# Reading an Antibody Interface on a DUF4258 Domain-Containing Protein

## The surface to be covered

The target was a DUF4258 domain-containing protein from Eubacteriales. The antibody Fv, a VH and VL pair, covered a strongly basic surface: a helix rich in lysine and arginine, the short loop that follows it, part of a neighbouring helix, the exposed edge of some strands, and a more distant helix. Greasy side chains lay among the charged ones, so the site offered both hydrophobic and polar footholds. All structures and outcomes described here were computed, and none was measured in an experiment.

Target sequence: MNTDPQTENSMEEDKEAKPEIAVTDHAYMRIKKRMGLSREAAVRMAEKAFDGGISHSETSGRLAKYIARKSLEYKKSGTRIVIYGEMVYCFCGARSTGRGGPSGILVTVWYIPNNLKKNVLGLQKRKSSNLNRIS

Starting design, VH and VL: VH: QVQLVQSGAEVRKPGASVKVSCKASGDIFSFLGLSWVRQAPGQGLEWMGGIFPLYDIINYAQAFQGRVTITANESTSTAYMELSSLRSEDTAIYYCARFPRPPNPASYWGAGTLVTVSS VL: DIQMTQSPSTLSASIGDRVTITCRASEGIDDELAWYQQKPGKAPKLLIYKASTLESGAPSRFSGSGSGTDFTLTISSLQPDDFATYYCQQLYDESSTFGGGTKLEIK

The predicted pose of the binder on its target:
Amino acid sequence: MNTDPQTENSMEEDKEAKPEIAVTDHAYMRIKKRMGLSREAAVRMAEKAFDGGISHSETSGRLAKYIARKSLEYKKSGTRIVIYGEMVYCFCGARSTGRGGPSGILVTVWYIPNNLKKNVLGLQKRKSSNLNRIS
Amino acid sequence: QVQLVQSGAEVRKPGASVKVSCKASGDIFSFLGLSWVRQAPGQGLEWMGGIFPLYDIINYAQAFQGRVTITANESTSTAYMELSSLRSEDTAIYYCARFPRPPNPASYWGAGTLVTVSS
Amino acid sequence: DIQMTQSPSTLSASIGDRVTITCRASEGIDDELAWYQQKPGKAPKLLIYKASTLESGAPSRFSGSGSGTDFTLTISSLQPDDFATYYCQQLYDESSTFGGGTKLEIK
């Protein structure tokens, strides 16, 4: 089950399509320079991260402190920081507007610091295993 | 400190298929974008395609579209490349690799898998 | 796919020579270019990334320059260990194409 607060309401609207995720030009350019991906692929990447990424509440210790510090650096109402793969994703949402806009907007990405990669790998493996068992 | 360990040499007849594996050892398979590169005897390097397993993103070189299939199994940290309708010109060493992309220039290459196609 | 044209295909040189190898992209790739050295029976080894940044552990006699479409690898004073084949690779888009290679031979 998707636990993202921005997409929680979509389960009550049986006819609605999946939540739409937009990618800013800035975020796209960072993905292209890091991975060489097209914009279409970058949108898919953002969708995967939005749906299945590690949220701050799922972290502890050094990783949780890192996420807290980054949240302050990108402080905006509605900012959500998510970890997925080698990258950290910074989303903002259109949750104060009607249903005419996207469910989330990827505003930037960056690589996880090397000293935190093991923490992230462990969490991702556990999260992947738990999601597979539930589904 | 990633190593890419490839499956052993293969011999095939024309018209057959071959599937080569690439296992990432170490902690970072789910982070890897992995590519397949081949090199025929005495020839240059030829990019065949690549995969980002976590994102289900797969790209193929135009020359191999329709003949190559790249897949991955995250639970075993293993990527695969399958080449179908083999010809003698497909005799080559097949490498799996991760390329140096900013800001982290990590570059990893497997040792290669020799595939020989002969009648 | 972005085409990478590498020249010369073969280069003969003597120890101590200054050697220059060029690579041209069919469209602008900013600085997203890597140079590799390959010796017989071995996988390619990264020398330079981002057009001009020397890989950790690569000899300082190697340097790279260029941006946009035209790129150069330079060896300032050729050593015996430098006789190998060299490849450029663009990393600007998903196709990740290689140049055709330059075999550097002893004269």

Residues are numbered sequentially along each chain, not by an antibody scheme.

In the starting model, VH supplied most of the contacts. In CDR-H1, Phe31 lay against target Gly85, Glu86, Lys117, Val120 and Leu121. In CDR-H2, Phe52 covered target Met35 and Leu37, Leu54 and Tyr55 met the strand residue Tyr84, and Asp56 paired with target Lys48. In CDR-H3, Arg101 rested on target Arg34 and Met35. VL reached the helix end and loop through Asp30, Tyr92 and Glu94.

## CDR-H2, CDR-H3 and the loop after the basic helix

The first round combined VH Phe52Leu/Arg101Glu. The result was a large predicted loss, and the template stayed as it was. Phe52 had packed on target Met35 and Leu37, and Arg101 on target Arg34 and Met35. The model of the double mutant was too uncertain to show what replaced those contacts. Leucine is greasy but lacks phenylalanine's flat ring, which may have mattered beside Met35. Glutamate reversed the charge at 101, and the pair could not show which mutation did the harm.

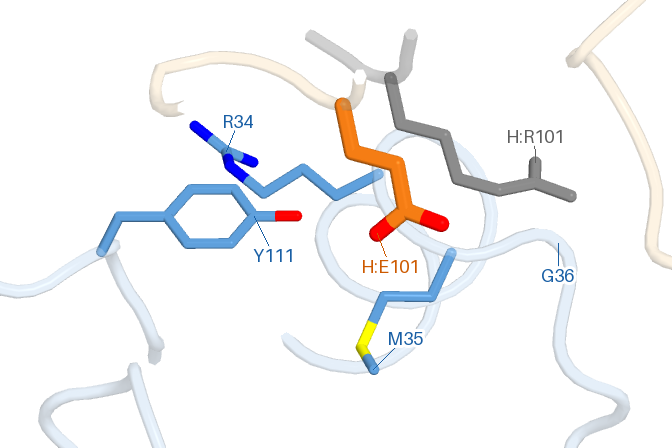
Close-up of VH Arg101Glu, with the old side chain in gray, the new one in orange, and target residues Arg34, Met35, Gly36 and Tyr111 in blue. Throughout, dashed lines are the polar contacts of just the one model drawn; a bond that most other predictions lack is treated as absent in the text.

The next round joined VH Ile28Pro to VL Glu94Asp. Computed binding went down, and the template was kept. Ile28 had made no steady contact, and Pro28 only grazed target Leu121. At VL 94, the backbone pairing with target Gly36 and the packing on Leu37 survived, but the side chain's hydrogen bond to the backbone of Ser38 was lost. Aspartate is shorter than glutamate, which probably explains that missing bond. Elsewhere, Phe31 lost Val120 and Leu121, and Tyr55 lost its hydrogen bond to the backbone of Tyr84. The cost could not be assigned to either mutation alone.

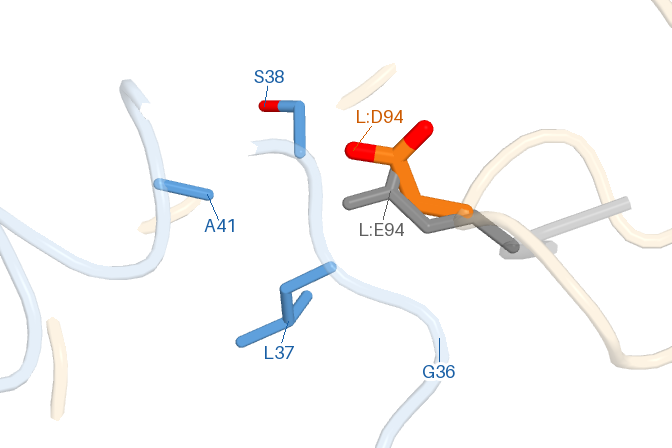
Close-up of VL Glu94Asp beside target residues Gly36, Leu37, Ser38 and Ala41.

VH Phe52Gly was then tried by itself. It was expected to reduce affinity greatly, so the template again stood. Glycine has no side chain with which to cover target Met35 and Leu37, and the model gave no dependable placement for the mutant. Because nothing else had changed, this loss belonged to position 52. The likely reason is the removal of a large hydrophobic surface.

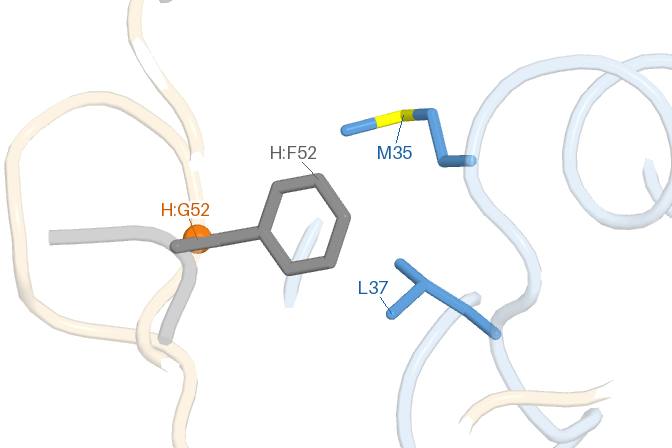
Close-up of VH Phe52Gly beside target residues Met35 and Leu37.

VH Arg101Tyr/VL Glu94Lys followed. The outcome was another large predicted loss, and the template did not change. Arg101 had rested on target Arg34 and Met35, while Glu94 had held the loop from Gly36 to Ser38. Neither new side chain could be placed reliably. Lysine at 94 brought a positive charge to an already basic surface, so repulsion is a reasonable inference. Tyrosine at 101 gave up arginine's long, flexible, charged chain, but the two effects remained entangled.

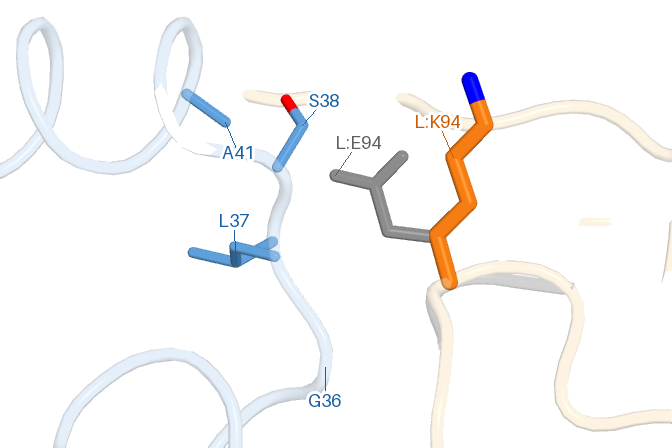
Close-up of VL Glu94Lys, with the variant laid onto the earlier design's pose, beside target residues Gly36, Leu37, Ser38 and Ala41.

## The tip of CDR-H3 and the VL edge

VH Pro102Gly was the sole mutation of the next round. It brought a predicted gain and became the new template. Both proline and glycine touched target Lys33, Arg34 and Tyr111 only lightly, so the contacts at this position did not explain the improvement. Glycine is more flexible than proline, and an easier fit for the CDR-H3 loop is one possible reason.

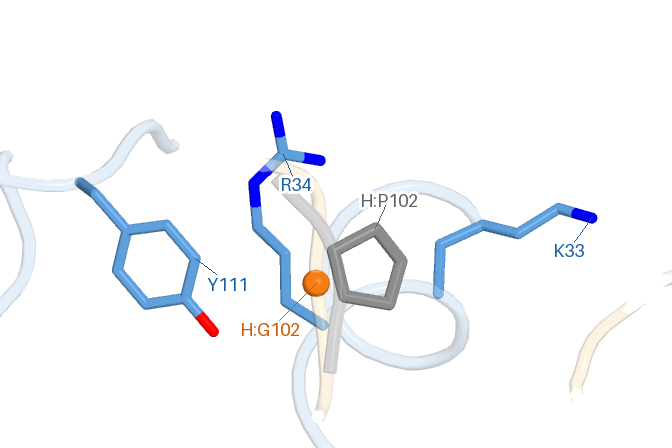
Close-up of VH Pro102Gly beside target residues Lys33, Arg34 and Tyr111.

On this template, VH Asn104Ser was paired with VL Glu94Asn. Computed binding fell, and Gly102 was carried forward without them. Position 104 made no steady contact before or after. Asn94 kept the backbone pairing with target Gly36 but lost both the packing on Leu37 and the side-chain hydrogen bond to the backbone of Ser38. The backbone hydrogen bond from VL Tyr92 to Lys32 also vanished. Asparagine's shorter reach fits the losses at 94, although the round did not isolate that mutation.

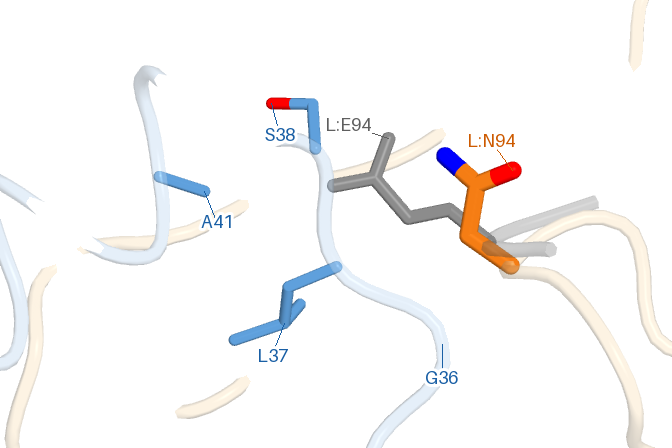
Close-up of VL Glu94Asn beside target residues Gly36, Leu37, Ser38 and Ala41.

One residue along, VL Asp93Ile was tested alone. This mutation was expected to reduce affinity, and the template remained in place. Asp93 had lightly touched target Lys32 and Gly36; Ile93 touched only Gly36. Giving up a negative charge near a lysine may have carried a cost. More distant contacts went too: Phe31 with Val120, Ile57 with Leu37, and the hydrogen bond from Tyr55 to the backbone of Tyr84.

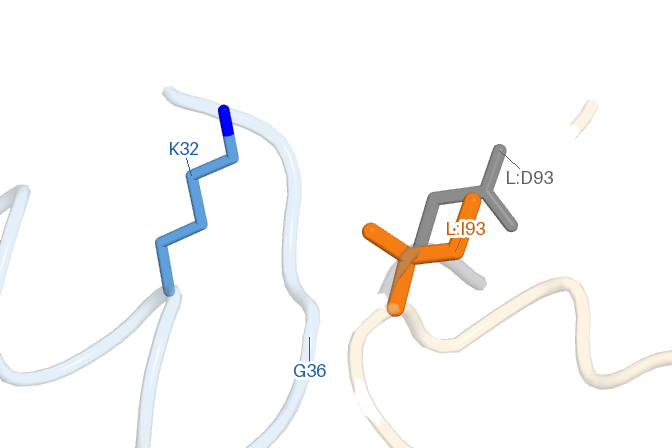
Close-up of VL Asp93Ile beside target residues Lys32 and Gly36.

VH Leu54Phe/Arg101Val returned to the heavy chain. A large predicted loss followed, and the template held. Leu54 had packed on target Tyr84 and Gly85 and made a backbone hydrogen bond to Tyr84. Arg101 now also had a side-chain hydrogen bond to the backbone of Met35, besides its packing on Arg34 and Met35. The mutant had no trustworthy placement. Valine is too short and nonpolar to replace arginine's polar contact, but Phe54 may have contributed to the loss as well.

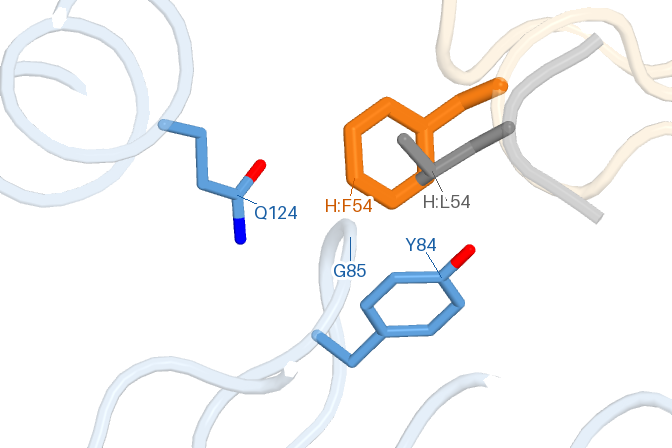
Close-up of VH Leu54Phe beside target residues Tyr84, Gly85 and Gln124.

VL Glu94Gln came next, on its own. Predicted binding was essentially unchanged, so the template was retained. Gln94 kept the backbone pairing with target Gly36 and the packing on Leu37. Its side chain exchanged a hydrogen bond to the backbone of Ser38 for one to the backbone of Met35. Phe31 lost Val120. Glutamine is close to glutamate in length and still polar, which plausibly explains why the loss of charge was tolerated.

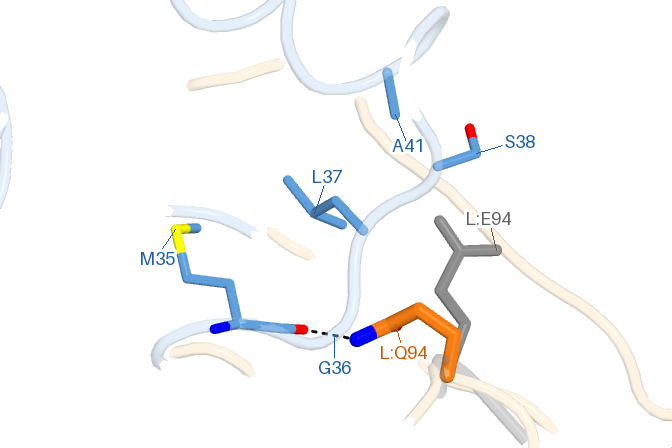
Close-up of VL Glu94Gln beside target residues Met35, Gly36, Leu37, Ser38 and Ala41.

## CDR-H1 and CDR-H2 over the strand and the distant helix

VH Phe31Ile/Phe52Tyr altered two aromatic positions together. The computed outcome was level with the template, which was not replaced. Ile31 lost all of Phe31's steady contacts, whereas Tyr52 still packed on target Met35 but no longer on Leu37. Tyrosine retained an aromatic ring at 52, which may be why this change was easier to bear than leucine or glycine. An offsetting gain and loss within the pair could not be excluded.

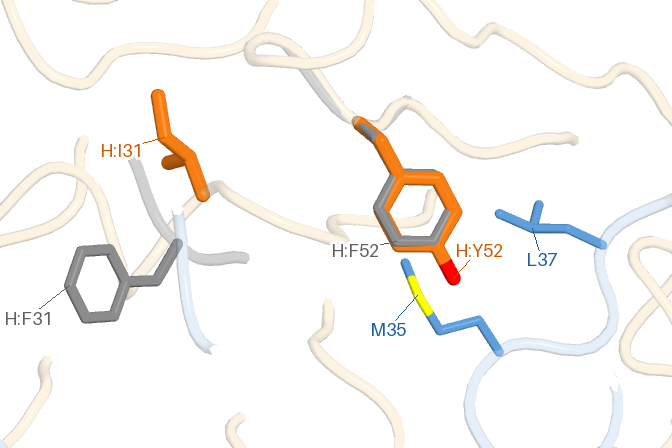
Close-up of VH Phe31Ile/Phe52Tyr, with the old binder laid onto the new pose, beside target residues Met35 and Leu37.

The following round made VH Leu54Phe/Tyr55Phe. Affinity was predicted to drop sharply, and the template was untouched. Phe54 kept target Tyr84 and Gly85 and added Gln124, but the backbone hydrogen bond to Tyr84 was gone. Phe55 preserved the packing on Met35, Met45 and Tyr84 while losing the side chain's hydrogen bonds to Tyr89 and to the backbone of Tyr84. Phenylalanine lacks tyrosine's hydroxyl group, so those two losses are readily understood. How much each mutation contributed was left open.

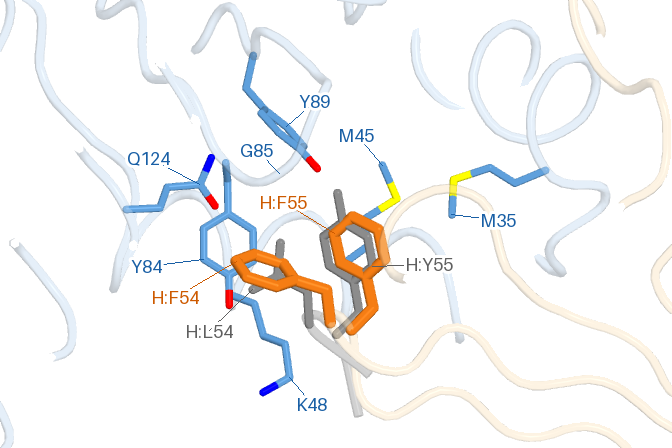
Close-up of VH Leu54Phe/Tyr55Phe beside target residues Met35, Met45, Lys48, Tyr84, Gly85, Tyr89 and Gln124.

VH Phe31Leu was examined alone. It made no appreciable difference to computed binding, and the template continued. Leu31 held on to target Gly85 and Glu86 but lost Lys117, Val120 and Leu121. Tyr55 lost its hydrogen bond to the backbone of Tyr84, while Gly102 gained a backbone pairing with Arg34. Leucine is smaller but still hydrophobic, which may explain the partial contact; the new pairing may have balanced what was lost.

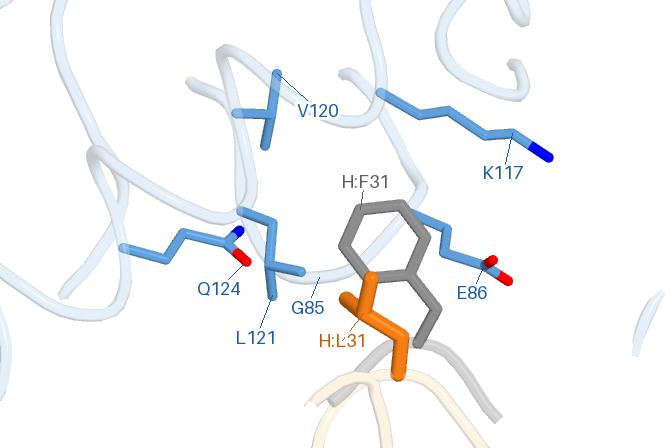
Close-up of VH Phe31Leu beside target residues Gly85, Glu86, Lys117, Val120, Leu121 and Gln124.

## Where VL and VH meet the basic helix and its loop

VL Glu32Leu/Asp93Ile changed two acidic residues at once. The pair gave a predicted gain and became the template. Glu32 had only brushed target Lys33, whereas Leu32 packed on Lys32, plausibly against the lysine's hydrocarbon chain. Ile93 formed a backbone pairing with Gly36. The whole pose shifted: Tyr55 reached Lys48, Ile57 reached Arg44, and Arg101 gained a side-chain hydrogen bond to the backbone of Gly36. Phe31 lost Lys117 and Val120, and Phe52 lost Met35. Since Ile93 alone had been unfavourable, its effect depended on its setting; Leu32 was never isolated.

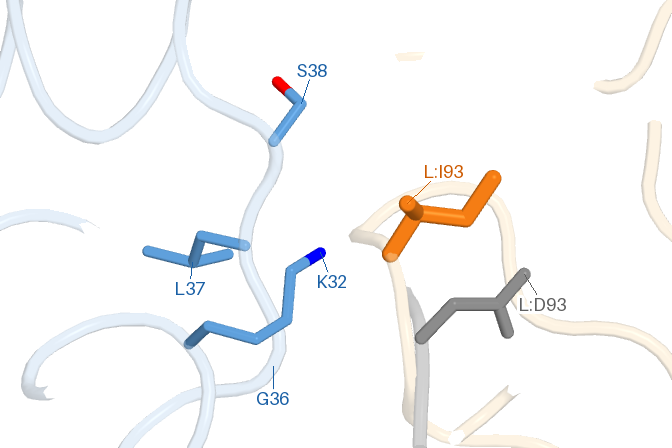
Close-up of VL Asp93Ile in the Glu32Leu/Asp93Ile variant, beside target residues Lys32, Gly36, Leu37 and Ser38.

VH Gly33Gln/Asn104Ser was built on that template. The combination was expected to enhance affinity, and it was carried forward. Gln33 lightly touched target Met35 and Leu37, where glycine had made no steady contact. Ser104 gave up Asn104's faint touches on Asn114 and Lys117. Phe52 recovered Met35 but lost Leu37, and Arg101 lost its hydrogen bond to the backbone of Gly36. Gln33's added size may have helped fill the space near Met35, but these mixed contacts did not clearly explain the gain or separate the two mutations.

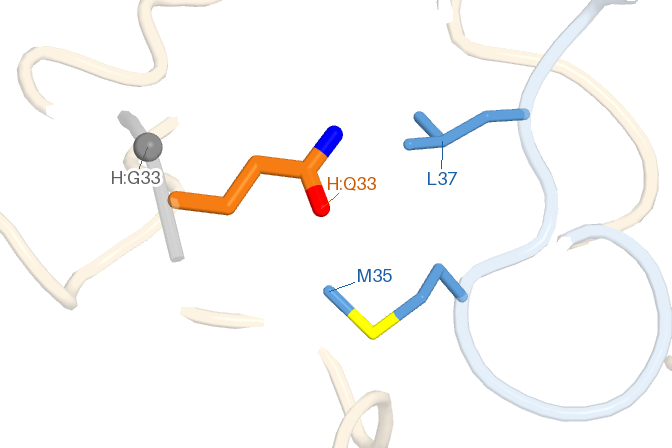
Close-up of VH Gly33Gln beside target residues Met35 and Leu37.

## What this surface wants from a binder

The best design combined VH Gly33Gln/Pro102Gly/Asn104Ser with VL Glu32Leu/Asp93Ile. Its predicted advantage over the starting design was large.

Final design, VH and VL: VH: QVQLVQSGAEVRKPGASVKVSCKASGDIFSFLQLSWVRQAPGQGLEWMGGIFPLYDIINYAQAFQGRVTITANESTSTAYMELSSLRSEDTAIYYCARFPRGPSPASYWGAGTLVTVSS VL: DIQMTQSPSTLSASIGDRVTITCRASEGIDDLLAWYQQKPGKAPKLLIYKASTLESGAPSRFSGSGSGTDFTLTISSLQPDDFATYYCQQLYIESSTFGGGTKLEIK

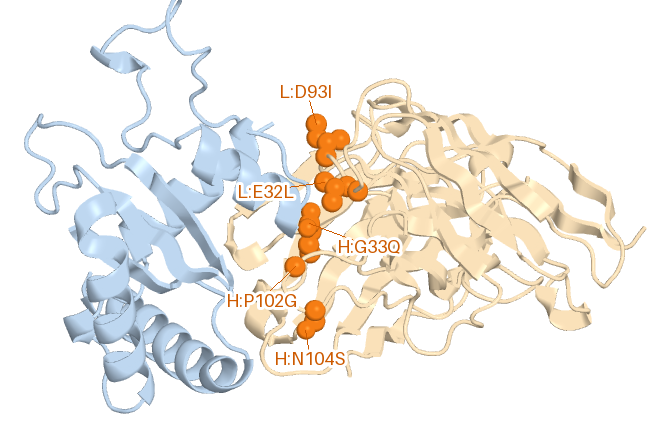
The whole final complex, with the target in pale blue, the binder in pale orange, and the side chains that differ from the start shown as orange spheres.

The predictions favored an aromatic residue at VH 52, over target Met35: glycine alone was very costly, leucine failed in a pair, and tyrosine was tolerated in another. VH 31 was more forgiving, since leucine was neutral there. At VH 55, tyrosine combined packing with a hydrogen bond to target Tyr89, and it is best kept, along with Leu54, because the mutations tried there did badly, though only in combinations.

Arginine was the safest choice at VH 101. Glutamate, tyrosine and valine all accompanied large losses, although each had a partner mutation. Glycine suited VH 102, and in the final model its backbone bonded to target Arg34 and Tyr111.

On VL, position 94 called for a long polar side chain: glutamate and glutamine were equivalent, while shorter aspartate and asparagine, and positively charged lysine, appeared only in losing pairs. Leucine at 32 looked promising beside target Lys32, but only together with Ile93, which was unfavourable alone. New positive charge facing the basic helix is a sensible thing to avoid. Even so, acidic residues were not always preferred there, so fit deserves as much attention as charge.